Design review of an antibody Fv against a Clostridiales carrier domain-containing protein

Target sequence: MRKKMLEIIKKHCALEEAVTEKSKLKDLSLDSLSFVAIIADIETELGIEFEIEELDINVWETAEDVLTATEEKINEKTHEK

Starting Fv: VH: EVQLVESGGGLVQPGGSLRLSCAASGFKLRLMHIHWVRQAPGKGLEWVAYIFPGSGSTSYADSVKGRFTISADTSKNTAYLQMNSLRAEDTAVYYCARDVFISRSSRGLRYWGQGTLVTVSS VL: DIQMTQSPSSLSASVGDRVTITCRASQSISSYLAWYQQKPGKAPKLLIYSASSLRSGVPSRFSGSGSGTDFTLTISSLQPEDFATYYCQQSYSTPWTFGQGTKVEIK

Modelled complex:
């Protein structure tokens, strides 16, 4: 799923550079609205939720941070009885 | 491997202070919700406080508001519980625990430390 | 604050028995309810979240049901390792609150 999440981030980026796991979100020219849009796309695509405090781009440093948090949410969600 | 290790418990007189530490490894503290939960000897569980270190957001149980302060140092990957004006009823094993937000309904404390004992007694 | 009341406070059961523990919230908490197991000298262990969702690695003999104010934890066939104290916990609003616990003892 990491490739798909990086594509989602890239979709909202004004830059032509590739987005990698090491990319700093602040270096991608993302504003608050673009970041909320990225999170909304991740929520829709992967069927998970982010808390309102997590919608603040300043919580995150790199793309890796978002990917790791998303993976933890998916890992805890996939259980069924 | 996700680990949480509490330390700083001990014997303290009423009115005294202690600071508990919760050292985290295997994950970035900044990105996770950290809680303190306590258990008085022979009693049930009581939620104490929560912090989301990424935003600095906190919440406290009414029984500890104004006396306890939860904080975090993300450079040390460690959360803290500063306990002031301690009372006999604060005697308990104190656990730190990690929660990952999945959805509003899916909250739960998935990883716990071993606990540290705080005894408030003259 | 939302009060959580468990019933019974303790019970005695034999290996193989079906065990039912109930939890009542003082107001509706939708399905924002977790169940924990705790053995003496150990930290609690999350069994169930969202009232009925079984955490990965928890045996399928554990199940949860309910929404609103009334919730149930069921152990379909009690095993020797299931003798413990069980807690419900609401996450609907802060402060998070636990039930007082239910001790399951060997008969």
């Amino acid at each position: 799923m990491r490739k798909k999440m990086l594509e989602i981030i890239k979709k909202h980026c004004a830059l032509e550079e590739a987005v990698t796991e090491k990319s700093k979100l602040k270096d991608l020219s993302l504003d608050s609205l673009s970041f909320v849009a990225i999170i909304a796309d991740i929520e829709t695509e992967l069927g998970i939720e982010f808390e309102i405090e997590e919608l603040d781009i300043n919580v995150w440093e790199t793309a890796e941070d978002v990917l790791t948090a998303t993976e933890e949410k998916i890992n805890e969600k996939t259980h069924e009885k | 491997e996700v680990q949480l290790v509490e330390s700083g418990g001990g014997l303290v007189q009423p009115g005294g202070s202690l600071r508990l530490s919760c050292a985290a490894s295997g994950f970035k503290l900044r990105l996770m919700h950290i809680h303190w939960v306590r258990q008085a000897p022979g009693k049930g569980l009581e939620w104490v406080a929560y912090i989301f270190p990424g935003s600095g957001s906190t919440s406290y149980a009414d029984s500890v508001k104004g006396r306890f302060t939860i904080s975090a140092d993300t450079s040390k990957n460690t959360a803290y519980l500063q306990m002031n004006s301690l009372r006999a009823e604060d005697t308990a094993v104190y656990y730190c625990a990690r929660d990952v937000f999945i959805s509003r309904s899916s909250r739960g404390l998935r990883y716990w430390g071993q606990g540290t004992l705080v005894t408030v007694s003259s | 604050d939302i009060q959580m009341t468990q019933s019974p406070s303790s019970l005695s059961a034999s290996v193989g028995d079906r065990v039912t523990i109930t939890c009542r919230a003082s107001q509706s908490i939708s399905s924002y309810l977790a169940w924990y197991q705790q053995k003496p000298g150990k930290a609690p262990k999350l069994l169930i979240y969202s009232a009925s969702s079984l955490r990965s690695g928890v045996p399928s003999r554990f199940s949860g049901s309910g929404s609103g104010t009334d919730f149930t934890l069921t152990i379909s066939s009690l095993q020797p390792e299931d003798f413990a104290t069980y807690y419900c916990q609401q996450s609907y609003s802060t402060p998070w609150t636990f039930g007082q616990g239910t001790k399951v003892e060997i008969k």

The site on the target, a carrier domain-containing protein from a Clostridiales bacterium, was a largely acidic surface of helices and loops between Ile48 and Lys81, with a hydrophobic patch at Val59 and Trp60. Binder residues are marked VH or VL and numbered sequentially along each chain; unmarked residues belong to the target. All structures and binding outcomes here were predicted computationally, not measured.

The first variant, VH R98N, replaced a CDR-H3 arginine that formed a salt bridge with Glu72. The calculation strongly disfavored it and gave no reliable pose. Asparagine is shorter and neutral, so it probably could not sustain that pairing.

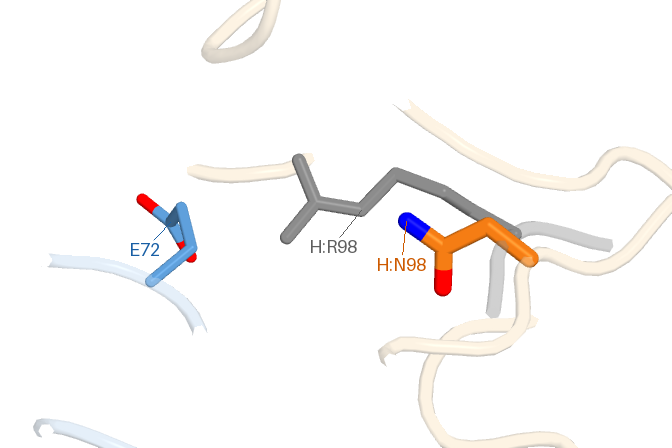
VH R98N beside target Glu72, with the old side chain in gray, the new one in orange and the target in blue. Each close-up shows one of several predicted models, with close polar atoms joined by dashes; only those that persist from model to model count as bonds in the text.

VH F52Y + VH S57E changed two CDR-H2 residues: the phenylalanine lay against Glu53, Glu54 and Val59, and the serine hydrogen-bonded to Glu53. The pair was predicted to weaken binding. No dependable complex emerged. A new carboxylate near Glu53 may have been repelled, though the tyrosine could also have contributed.

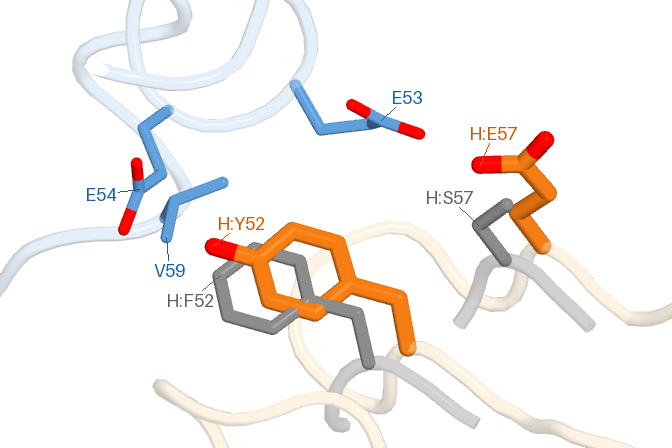
VH F52Y + VH S57E with target Glu53, Glu54 and Val59.

In VH S55T + VL S56G, the VH serine had only grazed Glu53 and Val59, while the VL serine rested on His79. This variant was favored and became the best design so far. The threonine stayed marginal, the glycine brushed His79 and Glu80, and VH His33 lost its hydrogen bond to Glu51. These contacts did not explain the gain.

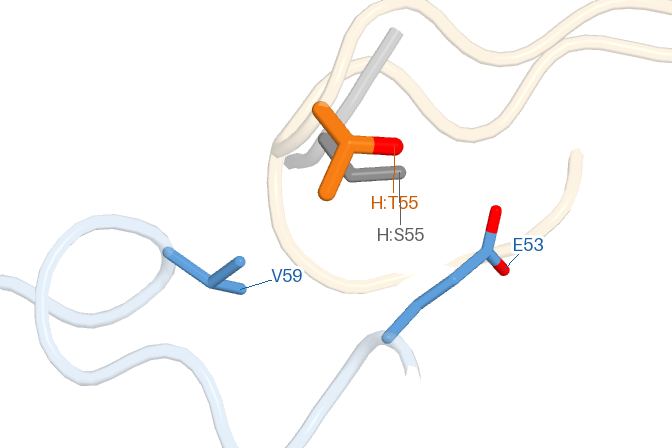
VH S55T with target Glu53 and Val59.

VH G54F + VH R107H replaced a glycine at the edge of Val59 and an arginine salt-bridged to Glu51. Predicted binding weakened greatly, and the Fv could not be placed with confidence. Either crowding by the new phenyl ring or loss of the charge pair with a shorter, mostly neutral histidine could have been responsible.

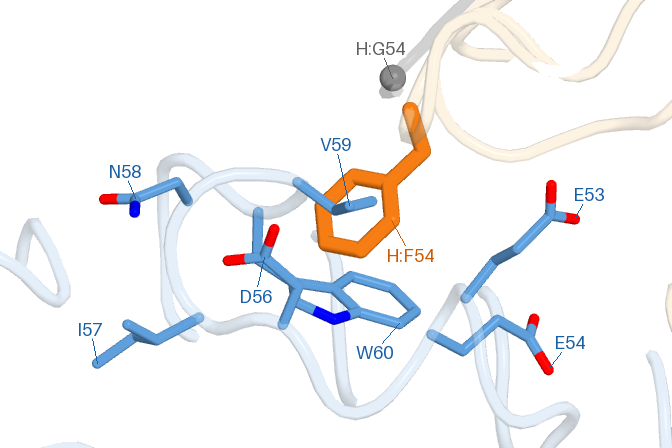
VH G54F laid onto the earlier design's pose, near target Glu53, Glu54, Val59 and Trp60.

VH S103L altered a CDR-H3 serine in faint contact with Glu49. It was strongly disfavored by the calculation, leaving no trustworthy pose. So light a contact hardly accounted for the loss; perhaps the larger side chain disturbed the seating of the loop.

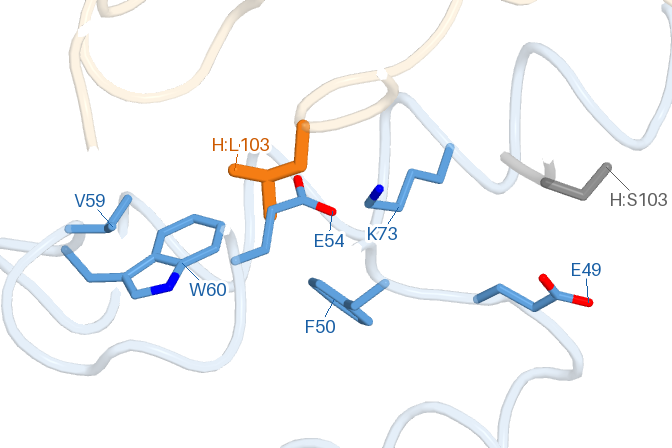
VH S103L laid onto the earlier design's pose, with target residues including Glu49, Phe50 and Lys73.

VH S103A + VL G56D changed the same serine and the glycine that skimmed His79 and Glu80. The combination was predicted to weaken binding greatly, and its geometry was uncertain. Aspartate may have been repelled by Glu80, or the serine hydroxyl may have mattered.

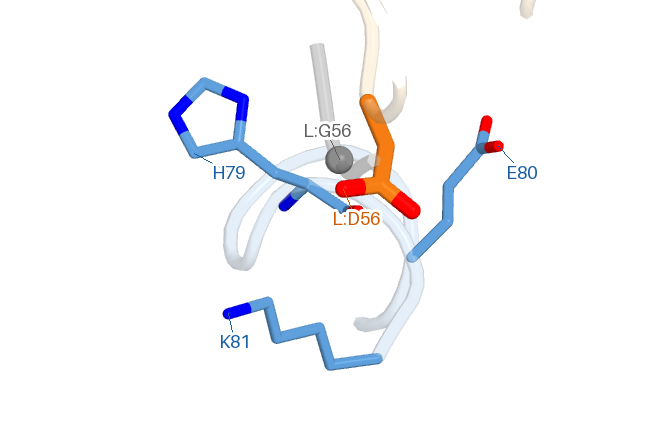
VL G56D with target His79, Glu80 and Lys81.

VH G54Y + VH I102T involved the glycine bordering Val59 and an isoleucine nestled against Glu76 and Lys77. The calculation strongly disfavored the pair, with no settled binding mode. Threonine offers less nonpolar surface to the aliphatic stems of those target residues, while a ring at VH position 54 may again have been too bulky.

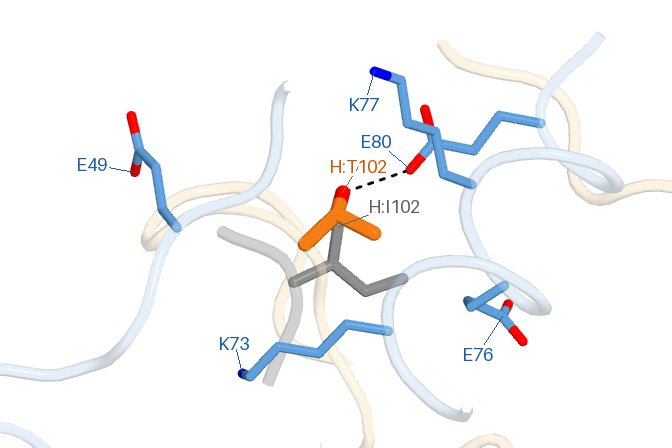
VH I102T with target Glu49, Lys73, Glu76, Lys77 and Glu80.

Next came VH F101H + VL L54I. The phenylalanine lay across Glu49, Phe50 and Glu51, with its backbone hydrogen-bonded to Lys73; the leucine just reached His79. Binding was predicted to be much weaker, and no reliable contacts could be read. The smaller, more polar ring at a well-packed position was the likelier cause, but was not tested alone.

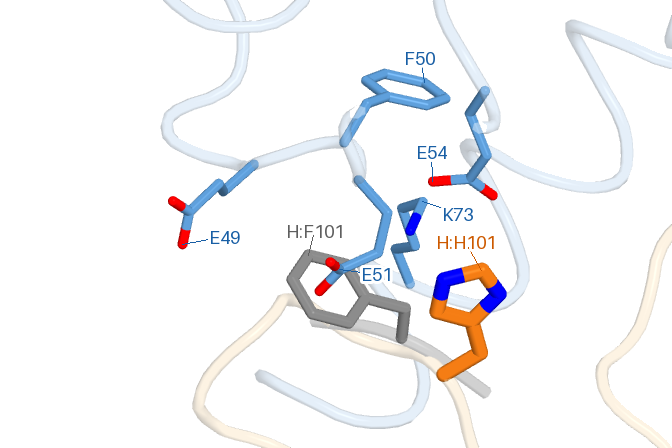
VH F101H with target Glu49, Phe50, Glu51, Glu54 and Lys73.

VH F101E + VL Y49S replaced that phenylalanine and a framework tyrosine hydrogen-bonded to the Glu76 backbone. This variant was heavily disfavored and yielded no convincing complex. Glutamate would put negative charge between Glu49 and Glu51, and serine was probably too short to keep the tyrosine's bond.

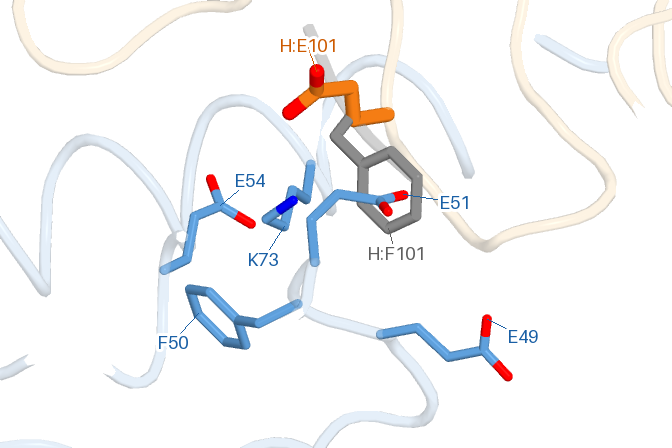
VH F101E with target Glu49, Phe50, Glu51, Glu54 and Lys73.

VH L31F changed the CDR-H1 leucine resting on Val59, Trp60 and Asp65. The swap was predicted to strengthen binding and was carried forward. Phenylalanine kept the same partners and plausibly covered the hydrophobic patch better. Elsewhere, VH Thr55 settled against Glu53, VH Ser103 against Glu49, and the VH Arg104 backbone hydrogen-bonded to Glu49. In exchange, VH Lys28 lost a salt bridge to Glu61 and its packing against Asp65, and VH Val100 lost its packing against Glu72.

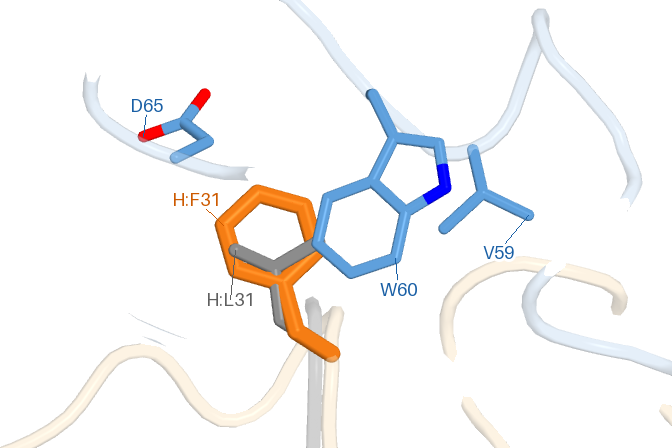
VH L31F with target Val59, Trp60 and Asp65.

In VH Y50F + VH R110K, the tyrosine had scarcely met Glu53, and the arginine formed a salt bridge with Glu76. The calculation favored the pair, and both swaps were kept. Lysine preserved the bridge, while phenylalanine made no consistent target contact. Neither change offered an evident reason for the improvement.

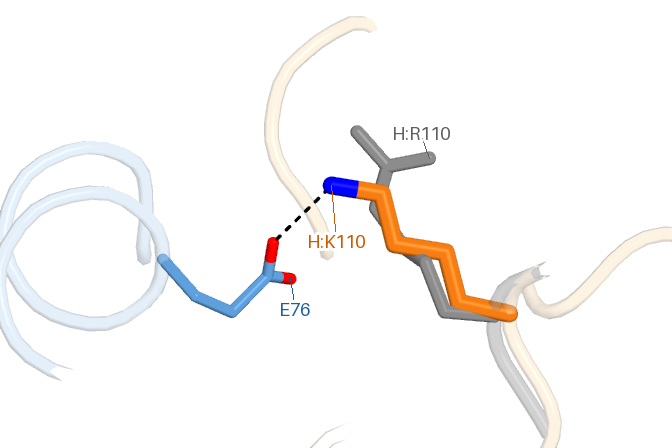
VH R110K with target Glu76.

VH R30N + VL L54I replaced an arginine hydrogen-bonded to the backbone of Asn58 and Val59, and a leucine that now held Lys81 through packing and a main-chain hydrogen bond. The variant was disfavored. Asparagine only grazed Val59, and isoleucine kept the packing but not the bond. Among other shifts, VH Phe31 traded Val59 for Ala69 and VH Ser57 let go of Glu53. The lost hydrogen bonds probably outweighed the new packing.

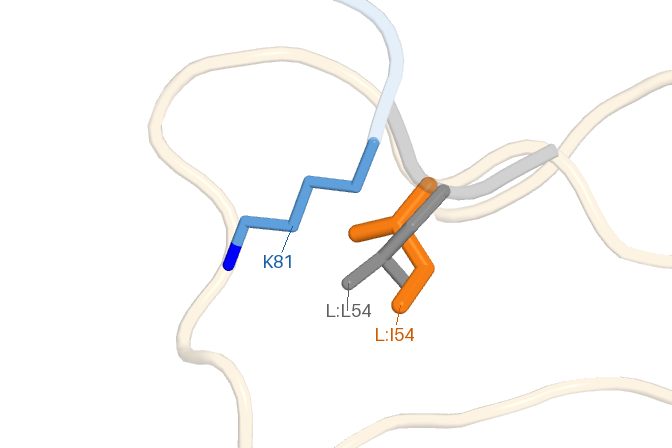
VL L54I with target Lys81.

VH T55S + VH S103D altered residues lying against Glu53 and Glu49, respectively. Together they were predicted to weaken binding. Serine made only glancing contact with Glu53 and Val59, while aspartate stayed against Glu49. Reduced packing and adjacent like charges were plausible costs, apparently not repaid by a new salt bridge from VH Arg30 to Glu61.

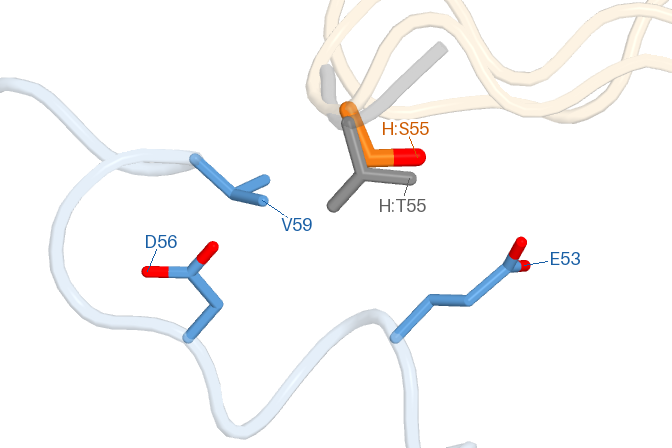
VH T55S with target Glu53, Asp56 and Val59.

VH F52Y, this time alone, added a hydroxyl to the ring contacting Glu53, Glu54 and Val59. The calculation disfavored it. Tyrosine retained those partners and VH Lys110 gained packing against Glu76, so the contacts gave no clear explanation. Partly burying a hydroxyl without a new hydrogen bond may have carried a penalty.

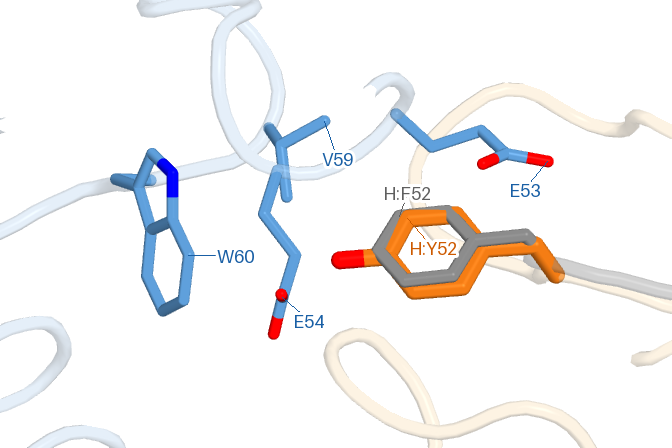
VH F52Y with target Glu53, Glu54, Val59 and Trp60.

VH T55S + VH F101Y changed the threonine against Glu53 and the phenylalanine spanning Glu49 to Glu51. Predicted binding weakened sharply, with no secure pose. The extra hydroxyl may have unsettled CDR-H3, although its effect could not be separated from that of the lost threonine methyl.

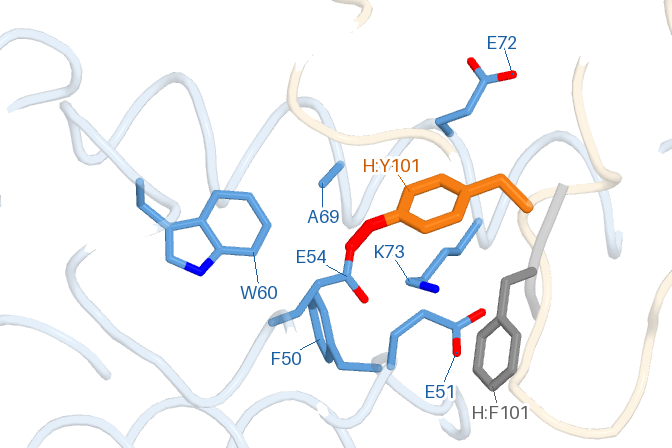
VH F101Y with target residues including Phe50, Glu51, Trp60 and Lys73.

In VH M32K + VL S53T, the methionine had lightly touched Glu72, and the serine both lay against and hydrogen-bonded to Glu80. The variant was predicted to strengthen binding and became the best design so far. Lysine formed a salt bridge with Glu72, whereas threonine kept only the packing against Glu80. VH Lys110 gained packing against Glu76 as VL Tyr49 lost it, and VH Ser57 released Glu53. The new charge pair seemed the likeliest benefit, though neither swap was isolated.

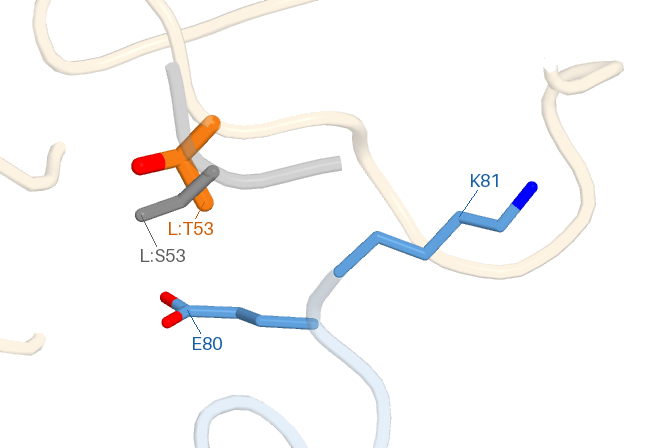
VL S53T with target Glu80 and Lys81.

VH I102N + VL R55Y replaced the isoleucine that lay against Glu76 and Lys77 and shared a main-chain hydrogen bond with Glu49, along with an arginine on the fringe of Glu76 and His79. The calculation strongly disfavored it. Asparagine instead contacted Glu51 and hydrogen-bonded to Glu54 and, through its backbone, Lys73; tyrosine hydrogen-bonded to Glu76. The salt bridges from VH Arg98 to Glu72 and VH Lys110 to Glu76 disappeared, suggesting that CDR-H3 had shifted, perhaps for want of its nonpolar anchor.

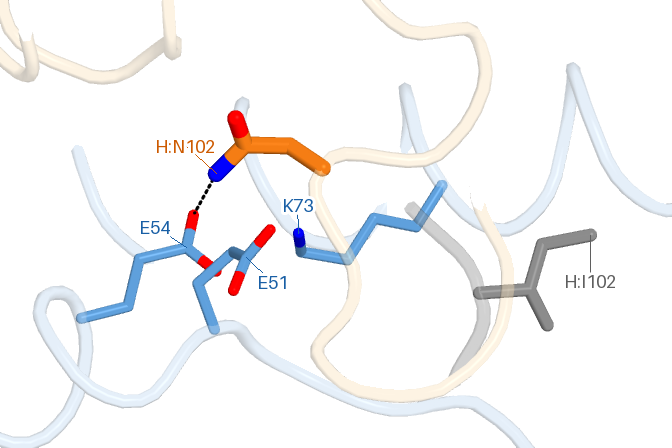
VH I102N with target Glu51, Glu54 and Lys73, the old binder laid onto the new pose.

VH F101Y + VH S103L changed the phenylalanine across Glu49 to Glu51 and the serine against Glu49. The pair was predicted to weaken binding. Tyrosine kept the old contacts and added a hydrogen bond to Glu49, while leucine lay against Ile48 instead. These contacts did not explain the loss. Both swaps had earlier appeared in variants lacking a reliable pose, so their effects probably depended on the surrounding sequence.

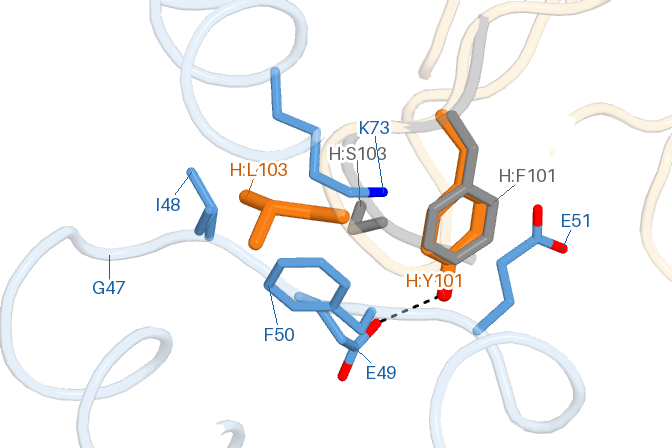
VH F101Y + VH S103L with target Gly47 through Glu51 and Lys73.

The best design overall carried VH L31F + VH M32K + VH Y50F + VH S55T + VH R110K + VL S53T + VL S56G. The calculation strongly favored it over the start and modelled its interface with confidence.

Final Fv: VH: EVQLVESGGGLVQPGGSLRLSCAASGFKLRFKHIHWVRQAPGKGLEWVAFIFPGTGSTSYADSVKGRFTISADTSKNTAYLQMNSLRAEDTAVYYCARDVFISRSSRGLKYWGQGTLVTVSS VL: DIQMTQSPSSLSASVGDRVTITCRASQSISSYLAWYQQKPGKAPKLLIYSASTLRGGVPSRFSGSGSGTDFTLTISSLQPEDFATYYCQQSYSTPWTFGQGTKVEIK

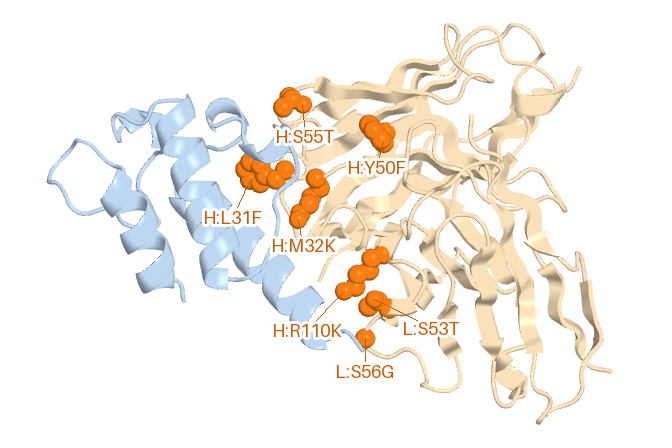
The final complex, with the target in pale blue, the binder in pale orange and side chains that differ from the start as orange spheres.

Against this target, the predictions favored positive side chains facing the acidic surface: VH Lys32 and VH Arg98 at Glu72, VH Arg107 at Glu51, VH Lys110 at Glu76 and VH Lys28 at Asp65. They also favored nonpolar packing, with VH Phe31 on Val59 and Trp60, VH Phe52 on Glu53, Glu54 and Val59, VH Phe101 across Glu49 to Glu51, and VH Ile102 against Glu76 and Lys77. Hydrogen bonds to the target backbone from VH Arg30, VL Leu54 and VL Gly56 rounded out the interface. Single swaps supported the choices at VH positions 31, 52, 98 and 103; the rest relied on paired swaps or modelled contacts.

The predictions favored keeping small residues at VH Gly54, VH Thr55, VH Ser103 and VL Gly56. They went against variants that added carboxylates beside the target's glutamates, replaced salt-bridging arginines with short neutral residues, or made VH positions 52, 101 or 102 more polar, even by one hydroxyl.